A tryptophan on a β-strand, flanked by other aromatic side chains and by polar and charged groups, marks this site on the DMP19 C-terminal domain-containing protein, a DNA mimic protein from Arachnia propionica. The binder is a 77-residue minibinder. Nothing here is measured: the structures are predictions, and each outcome comes from comparing the modelled interfaces.

Target sequence: MLVDHIVVSRESIRNSDVYAVIESNISVVNYLLEEGAEPGELSPDALGSYYVDYYLAEVMNGGISQFMFNCSGDHQVLDHITYALPLLGATGHAGLFSEVRARWDAMDAEEKRVFFDGGLFNSPDPFEGISDRVYELNGSEDLIELNSAFIRNHPNLEVIRLKRLEAHLAGIIRTIPDLAARLAERERLAEENKPRYARIIDVICEEYGMELVRITAGDPGFIHEDEERVAWHFLTDHGHYSMVDMGERAVVFDDDGDEIAVVDIARVPAG

Starting binder: MKIIAVSDDGDYPGLAILVLTKESAERHLTSKQKEQAVEALIIIAKSRGNDKIVEELEKIDPKDIKLAEYIQKIEEA

Computed backbone of the complex, before any changes:
């Protein structure tokens, strides 16, 4: 165990914004994970706070379907949330999340494949009705208030002045004996697990000798050949483009919306 | 109308998406999510040829954005 307790900044504790302490834990967890810590090496209660806020932010923005798409249905992520909601005293949310998991577990492999291939934009939503209940319940079981209180009252809370926090965390990371090898393996796995739209964009950039800067937006209301398709926008060293996934080909558009290329993507696996 | 903002700087390491609708855009968004949302609106408005909306959005401080209003404007354009 690299860190067996919750770490937040002193400034976050003293901030009048109830969310500040949650945000401080998120920043600490993100730093540790990004720098090479494994989830199993961190406090389960720090990760519980982290993933509950992730769940809340995702659901409040794009519903349970956005949450599930972004976490890739990862059972470890789901388990952290199941673990934490009762600890926060969020028993209503725990019940709703159990229902979310039951609906997810009832989907077979083909339904899940369709969901990840573009089911986020399907009608109907596989979690329809539950997201609205989360919104209403959060009015009385406020997850931000509960999560903040959970951190503030935690028996294993460490409070560190912000100016010393990064050095403290860097010291923890330096104790990882195989860090360089660990980070290399993570990069390999991240590349292996890219979403389909990102793999298609990599193929396009490779075909035309472009360097991808970043993927920027998606427009699921874009009309191509009389059908709504997601137009994925991306920035390169040659300019800004978009593409639509037609299955075995991708149609590429310039930043004025004019079609400029068709790229063979048959080799890209279904996501 | 749905709009997708893509983030490489969200609450998780790696790529993440934000699905924005007129209904969901008035809910809680972090300051970073608001920035990503405004950028996505600009990109989509530009690709759809709505230069007037692009000009309006480029002048707005993201923290002051009325996302639902602009999602509706892009939908109606």
């Amino acid at each position: 165990m690299l860190v067996d307790h919750i770490v937040v900044s002193r400034e976050s504790i003293r901030n009048s914004d109830v969310y500040a302490v949650i945000e401080s834990n998120i920043s600490v967890v993100n730093y540790l994970l990004e720098e090479g810590a494994e989830p199993g090496e961190l406090s389960p209660d720090a990760l519980g706070s982290y993933y509950v806020d992730y769940y809340l932010a995702e659901v409040m923005n794009g519903g349970i379907s956005q949450f599930m798409f972004n976490c890739s249905g990862d059972h470890q992520v789901l388990d952290h949330i199941t673990y934490a909601l009762p600890l926060l005293g969020a028993t209503g949310h725990a019940g709703l999340f159990s229902e979310v998991r039951a609906r997810w577990d009832a989907m077979d492999a083909e339904e899940k494949r369709v969901f990840f291939d573009g089911g986020l934009f399907n009608s109907p939503d596989p979690f329809e009705g539950i997201s609205d209940r989360v919104y209403e319940l959060n009015g009385s079981e406020d997850l931000i208030e509960l999560n903040s209180a959970f951190i503030r009252n935690h028996p294993n809370l460490e409070v560190i002045r912000l100016k010393r926090l990064e050095a403290h965390l860097a010291g923890i990371i330096r104790t990882i004996p195989d860090l360089a090898a660990r980070l290399a393996e993570r990069e390999r796995l991240a590349e292996e697990n890219k979403p389909r739209y990102a793999r298609i964009i990599d193929v396009i950039c490779e075909e035309y000798g472009m360097e991808l800067v970043r993927i920027t937006a998606g427009d699921p209301g874009f009309i191509h050949e009389d059908e709504e398709r997601v137009a994925w926008h991306f920035l390169t060293d040659h300019g800004h483009y978009s593409m639509v996934d037609m299955g075995e080909r991708a149609v590429v558009f310039d930043d004025d919306g004019d079609e400029i290329a068709v790229v063979d993507i048959a080799r890209v696996p279904a996501g | 109308m749905k709009i997708i903002a893509v983030s490489d700087d969200g609450d998780y390491p790696g790529l993440a998406i934000l699905v924005l609708t007129k209904e969901s855009a008035e809910r809680h968004l972090t300051s970073k999510q608001k920035e990503q949302a405004v950028e996505a609106l600009i990109i989509i408005a530009k690709s759809r040829g709505n230069d007037k909306i692009v000009e309006e959005l480029e002048k707005i401080d993201p923290k002051d954005i009325k996302l639902a209003e602009y999602i509706q404007k892009i939908e109606e354009a």

Each variant carries one or more substitutions in the binder and is compared with the reference, the best design up to that point.

## Position 12

What does Y12F do to the starting design? Predicted affinity is about the same, so the reference stays. Tyr12, in a binder loop, rests against target Tyr50, Tyr51, Tyr54 and Val77. Phenylalanine, lacking the hydroxyl, keeps only Tyr51, and binder Leu18 and Ser24 lose contact with target Asn61. These contacts appear dispensable at this stage.

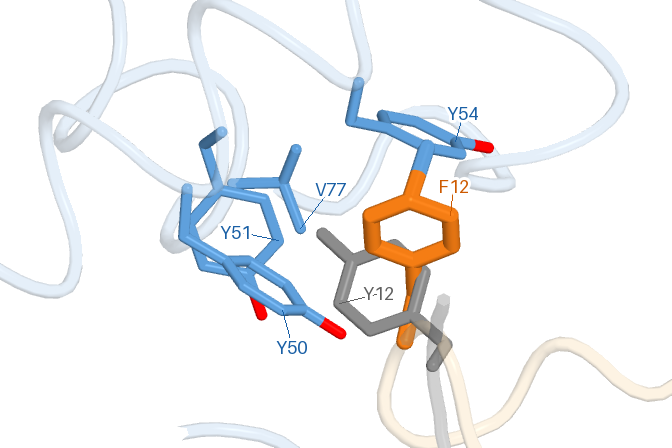
Y12F near target Tyr50, Tyr51, Tyr54 and Val77, with the old side chain gray, the new one orange and target residues blue. Throughout, dashed lines are the polar contacts of just the one model drawn; a bond that most other predictions lack is treated as absent in the text.

## Positions 6 and 12

How do V6I and Y12E fare together? They leave predicted affinity essentially unchanged and are not kept. In the binder's first strand, Ile6 touches target Ile215, Thr216, Ala217 and Trp232 as valine does, but loses the backbone hydrogen bond to Thr216. Glu12 gives up the tyrosine's packing and sits near a like charge, target Glu187. The contacts with target Asn61 go again, yet these losses carry no evident net cost.

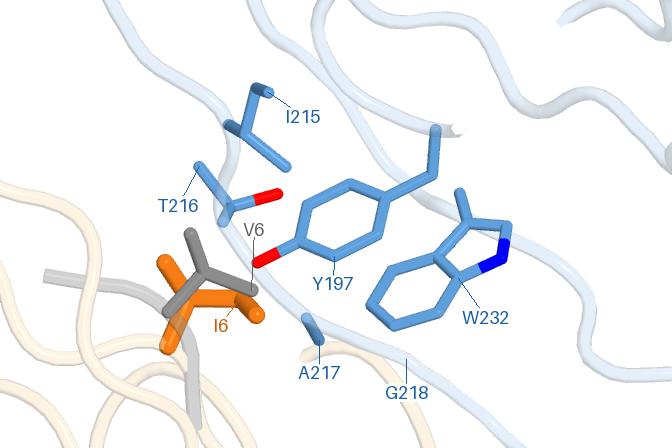
V6I near target Ile215, Thr216, Ala217 and Trp232, with the old binder laid onto the new pose.

## Position 5

What follows from A5V? Predicted affinity is far higher, and this variant becomes the reference. Both alanine and valine at this first-strand position only graze target Thr216, so direct contacts do not explain the gain. Valine generally favors β-strands and might steady this one, but that is an inference.

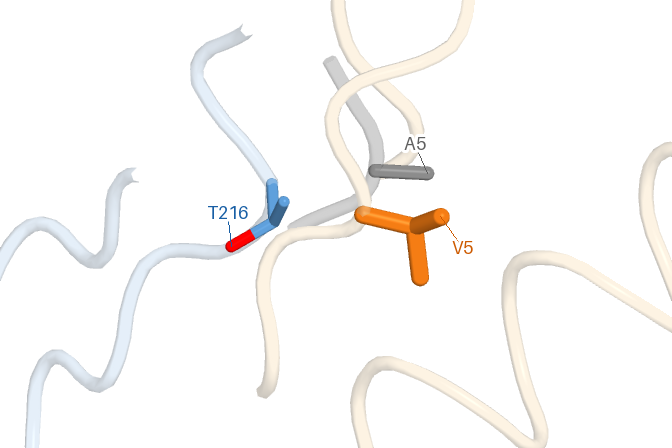
A5V beside target Thr216.

## Positions 15, 39 and 46

What happens with L15Y, E39K and K46L? The trio gives far lower predicted affinity and is dropped. Tyr15, in a binder loop, gains contacts with target Lys194, Pro195 and Ala198. The binder's second helix, however, loses its salt bridges from Glu39 to target Arg214 and from Lys46 to target Asp255. Lost charge pairing plausibly outweighs the added packing, though no substitution is isolated.

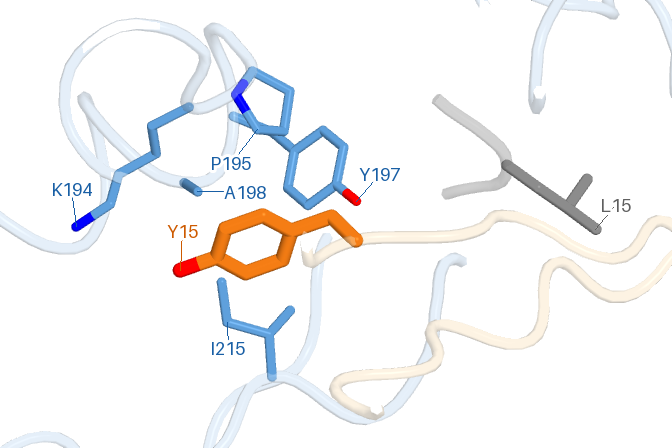
L15Y near target Lys194, Pro195 and Ala198, with the old binder laid onto the new pose.

## Position 14

Does G14E make a difference? Hardly any shows in predicted affinity, and the reference stands. Binder Gly14, in a loop, has no lasting contact with the target, while glutamate hydrogen-bonds to target Tyr50. An exposed hydrogen bond may add little because water already satisfies both partners.

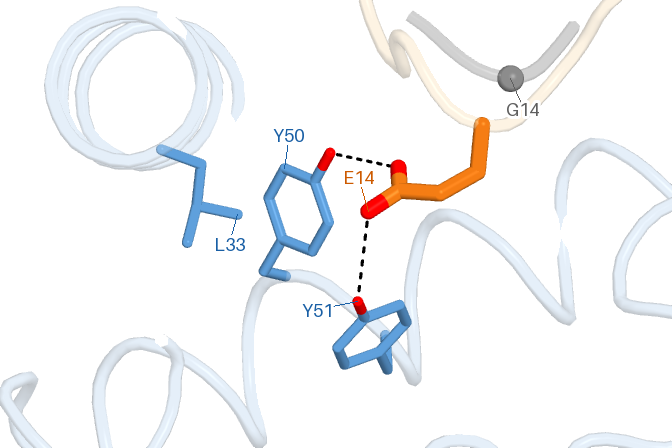
G14E near target Leu33, Tyr50 and Tyr51.

## Positions 2 and 46

What comes of K2E with K46E? Predicted affinity is probably lower, so neither is adopted. Lys2, near the binder's N-terminus, lies against target Phe121, which glutamate only brushes. Binder Glu46 cannot form lysine's salt bridge with target Asp255. Either charge reversal could contribute to this uncertain decline.

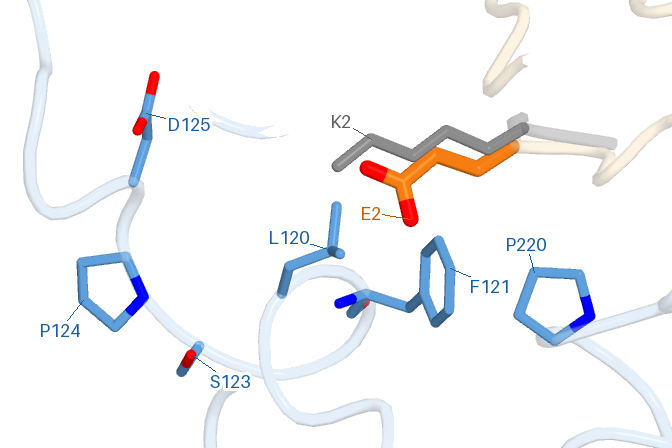
K2E near target Leu120, Phe121, Asp125 and Pro220.

## Positions 4, 39 and 48

How does the design respond to I4V, E39M and R48K? Its predicted affinity is much lower, and the reference is retained. The shorter binder Val4 keeps its backbone hydrogen bond to target Gly218 but no longer reaches target Trp232. Neutral Met39 cannot pair with target Arg214. Lys48, although still positive, loses the arginine's links to target Asp219 and Gly221. The bridge from binder Lys46 to target Asp255 also disappears, so the decline has several possible causes.

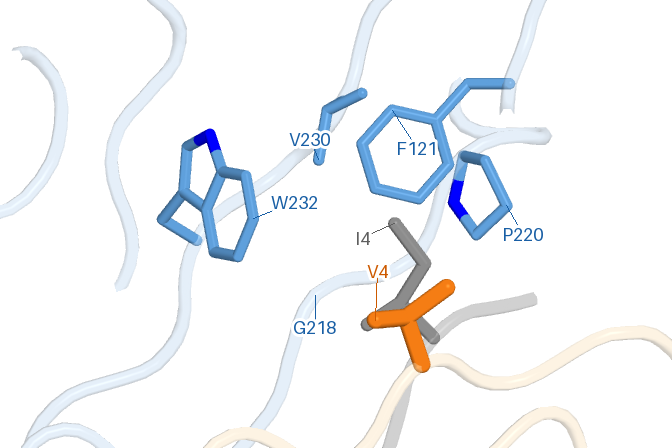
I4V near target Phe121, Gly218, Pro220 and Trp232.

## Positions 8, 61 and 66

What is the effect of D8E, D61E and K66D? Predicted affinity is higher, and all three pass into the new reference. None of these binder loop positions holds a contact with the target before or after. The contacts therefore offer no explanation, and no single substitution can be credited.

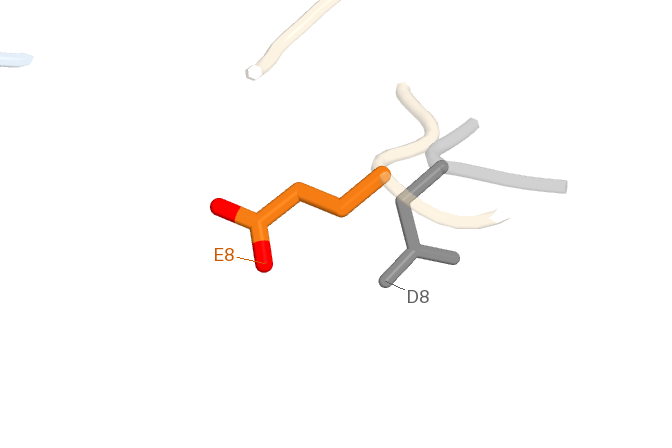
D8E, with no target residue close enough to be drawn.

## Positions 12, 17 and 44

Where do Y12V, I17N and I44R lead? To far lower predicted affinity, and they are discarded. The variant cannot be placed reliably on the target, so only the old contacts are informative.

In the current reference, binder Tyr12 nestles against target Ile26, Tyr50 and Tyr54, hydrogen-bonding to Asp53 and to both tyrosines' backbones. Ile17, in the binder's second strand, sits among target Phe69, Phe121, Tyr197 and Trp232, while binder Ile44 touches target Asp219. Polar asparagine seems a poor match for that aromatic cluster, but any of the three could be responsible.

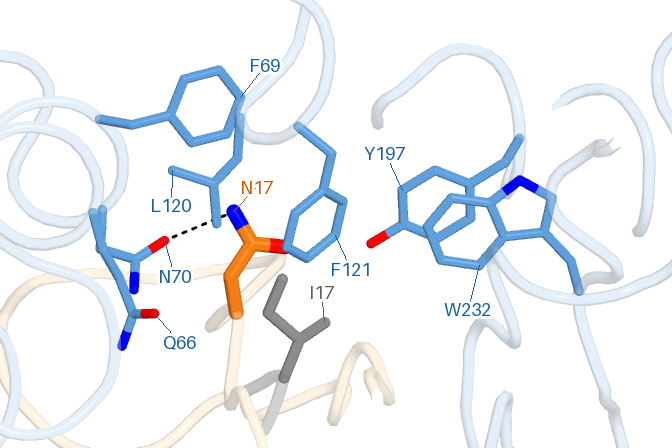
I17N with target Phe69, Phe121, Tyr197 and Trp232.

## Position 60

Does I60G matter? Predicted affinity holds level, and the substitution is not kept. This binder loop position stays clear of the target with either residue. Elsewhere, binder Lys2 gains a hydrogen bond to the backbone of target Leu120, without apparent benefit.

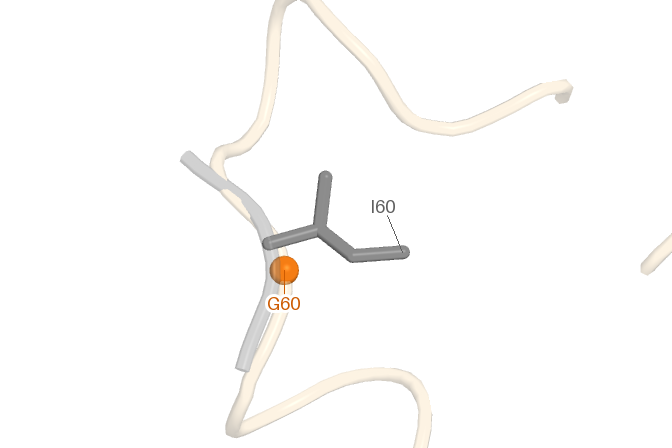
I60G, with no target residue close enough to be drawn.

## Position 18

What does L18N bring? Predicted affinity ends up far lower, so leucine stays. Both side chains, in the binder's second strand, touch target Asn61, and asparagine adds a hydrogen bond to target Gln66. However, binder Leu15 loses target Pro195 and Tyr197, and binder Ile17 loses target Phe69. Leucine may help hold this stretch in shape for its neighbors to pack.

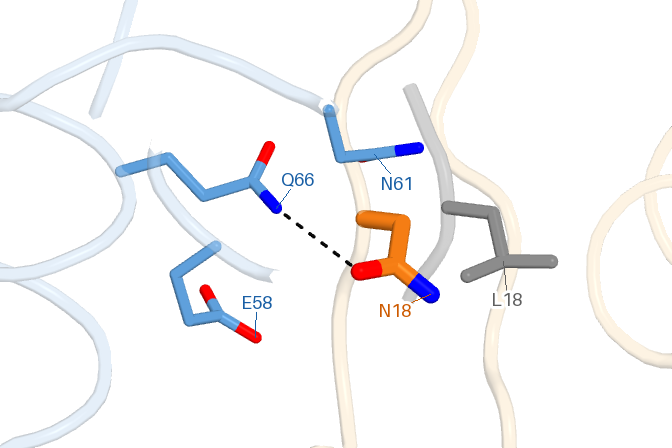
L18N near target Glu58, Asn61 and Gln66.

## Position 39

What about E39D? Predicted affinity is lower, and the reference keeps its glutamate. Binder Glu39 forms a salt bridge with target Arg214, whereas aspartate, shorter by a methylene group, makes no lasting contact. Since lysine and methionine also lose this bridge, the position appears to need both negative charge and reach.

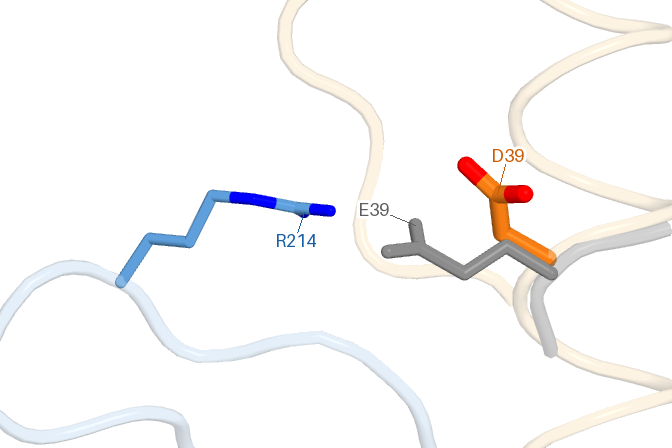
E39D with target Arg214.

## Positions 15 and 16

How do L15A and A16V turn out? The pair has lower predicted affinity and is set aside. Binder Leu15 lies against target Pro195 and Tyr197, while alanine only skims target Tyr54, Glu58 and Asn70. Binder position 16 grazes Asn70 with either side chain. Lost hydrophobic contact at position 15 is a plausible cause, though the valine may contribute.

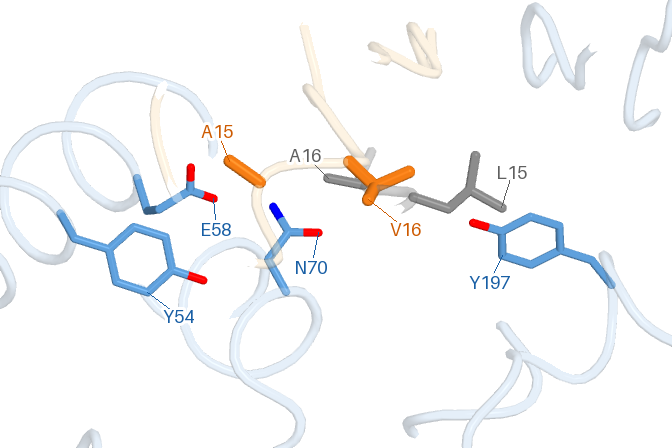
L15A and A16V near target Tyr54, Glu58, Asn70 and Tyr197, with the old binder laid onto the new pose.

## Position 48

What results from R48L? The result is much lower predicted affinity, so arginine remains. Arg48, in the binder's second helix, forms a salt bridge with target Asp219 and a hydrogen bond to the backbone of target Gly221. Leucine can make neither. The earlier lysine misses both too, suggesting that arginine's long reach and branched, hydrogen-bonding tip matter along with its charge.

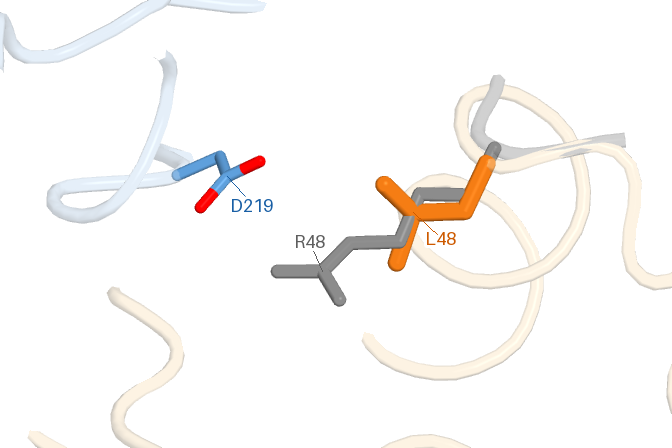
R48L beside target Asp219, with the old binder laid onto the new pose.

## Position 11

Does D11N change anything? Predicted affinity barely moves, and the reference stays. Both aspartate and asparagine in this binder loop hydrogen-bond to target Asn30 through the backbone, which likely explains why the side chain's charge matters little.

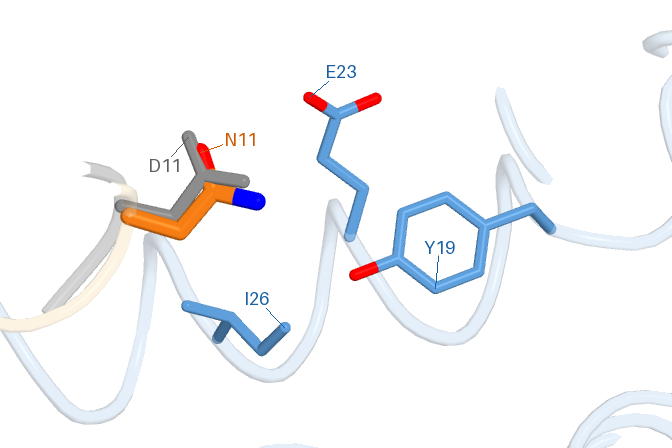
D11N near target Tyr19, Glu23 and Ile26.

## Positions 5 and 20

What do V5A and L20F do together? They give higher predicted affinity and form the new reference. Binder Ala5 grazes target Thr216 and Ala217, and binder Phe20, like the leucine before it, only brushes target Asn61. Elsewhere, binder Arg27 gains a hydrogen bond to the Asn61 backbone and binder Ile43 meets target Ala217, while binder His28 loses target Met60.

V5A undoes the earlier large gain's only substitution, so any advantage of valine seems to depend on context. Phe20 is never tested alone and cannot take sole credit.

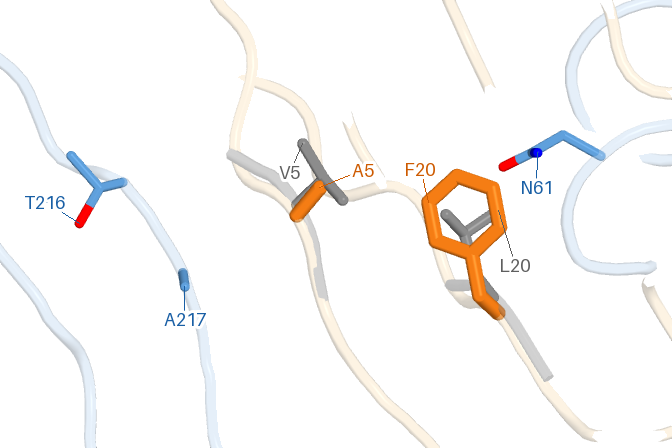
V5A and L20F near target Asn61, Thr216 and Ala217.

## Positions 17, 18 and 68

How do I17M, L18P and A68S perform? Predicted affinity is far lower, and none is carried forward. Binder Ile17 contacts target Phe69, Leu120, Tyr197 and Trp232, and binder Leu18 touches target Asn61. Their replacements only skim target Asn70. The binder settles differently, losing contacts made by its Tyr12 and Leu15, while position 68, in its fourth helix, stays away from the target. Proline lacks a backbone NH and may distort the strand, though its effect is not separated from the others.

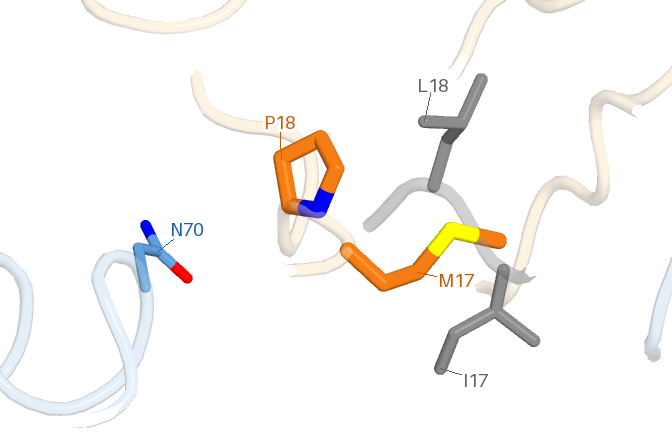
I17M and L18P near target Asn70, with the old binder laid onto the new pose.

## What the target wants

The best design overall carries D8E, L20F, D61E and K66D. Its predicted affinity is far higher than the starting design's, and its interface is modelled with confidence.

Final binder: MKIIAVSEDGDYPGLAILVFTKESAERHLTSKQKEQAVEALIIIAKSRGNDKIVEELEKIEPKDIDLAEYIQKIEEA

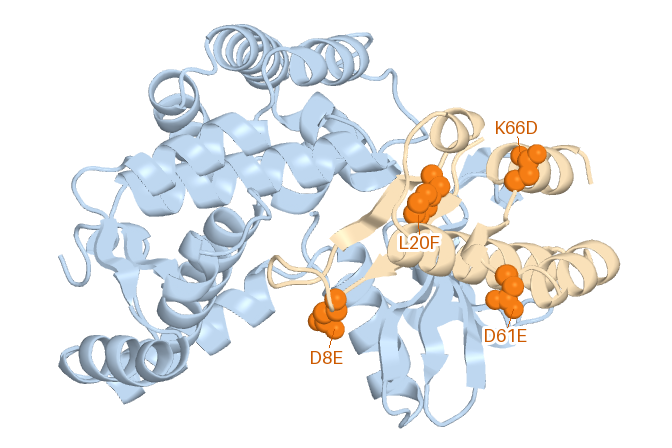
The final complex, with the target pale blue, the binder pale orange and side chains that differ from the start as orange spheres.

The predictions favor a hydrophobic center. Binder Ile4 and Val6 touch target Trp232 and pair through their backbones with target Gly218 and Thr216. Binder Ile17 fits among target Phe69, Leu120, Tyr197 and Trp232, supported by binder Leu15 and Leu18. Every variant altering position 4, 15, 17 or 18 has lower predicted affinity, although only Leu18 is tested alone.

Beside this center, the predictions favor long, complementary charges: binder Glu39 for target Arg214, binder Arg48 for target Asp219 and, less certainly, binder Lys46 for target Asp255. Binder positions 11, 14 and 60 tolerate the substitutions tried, as does position 12 in the starting design. The gains come from positions with little or no target contact, so these deserve exploring.

The predictions argue against shortening or removing those charged side chains, placing asparagine or proline in the second strand, and trading hydrophobic packing for an extra hydrogen bond.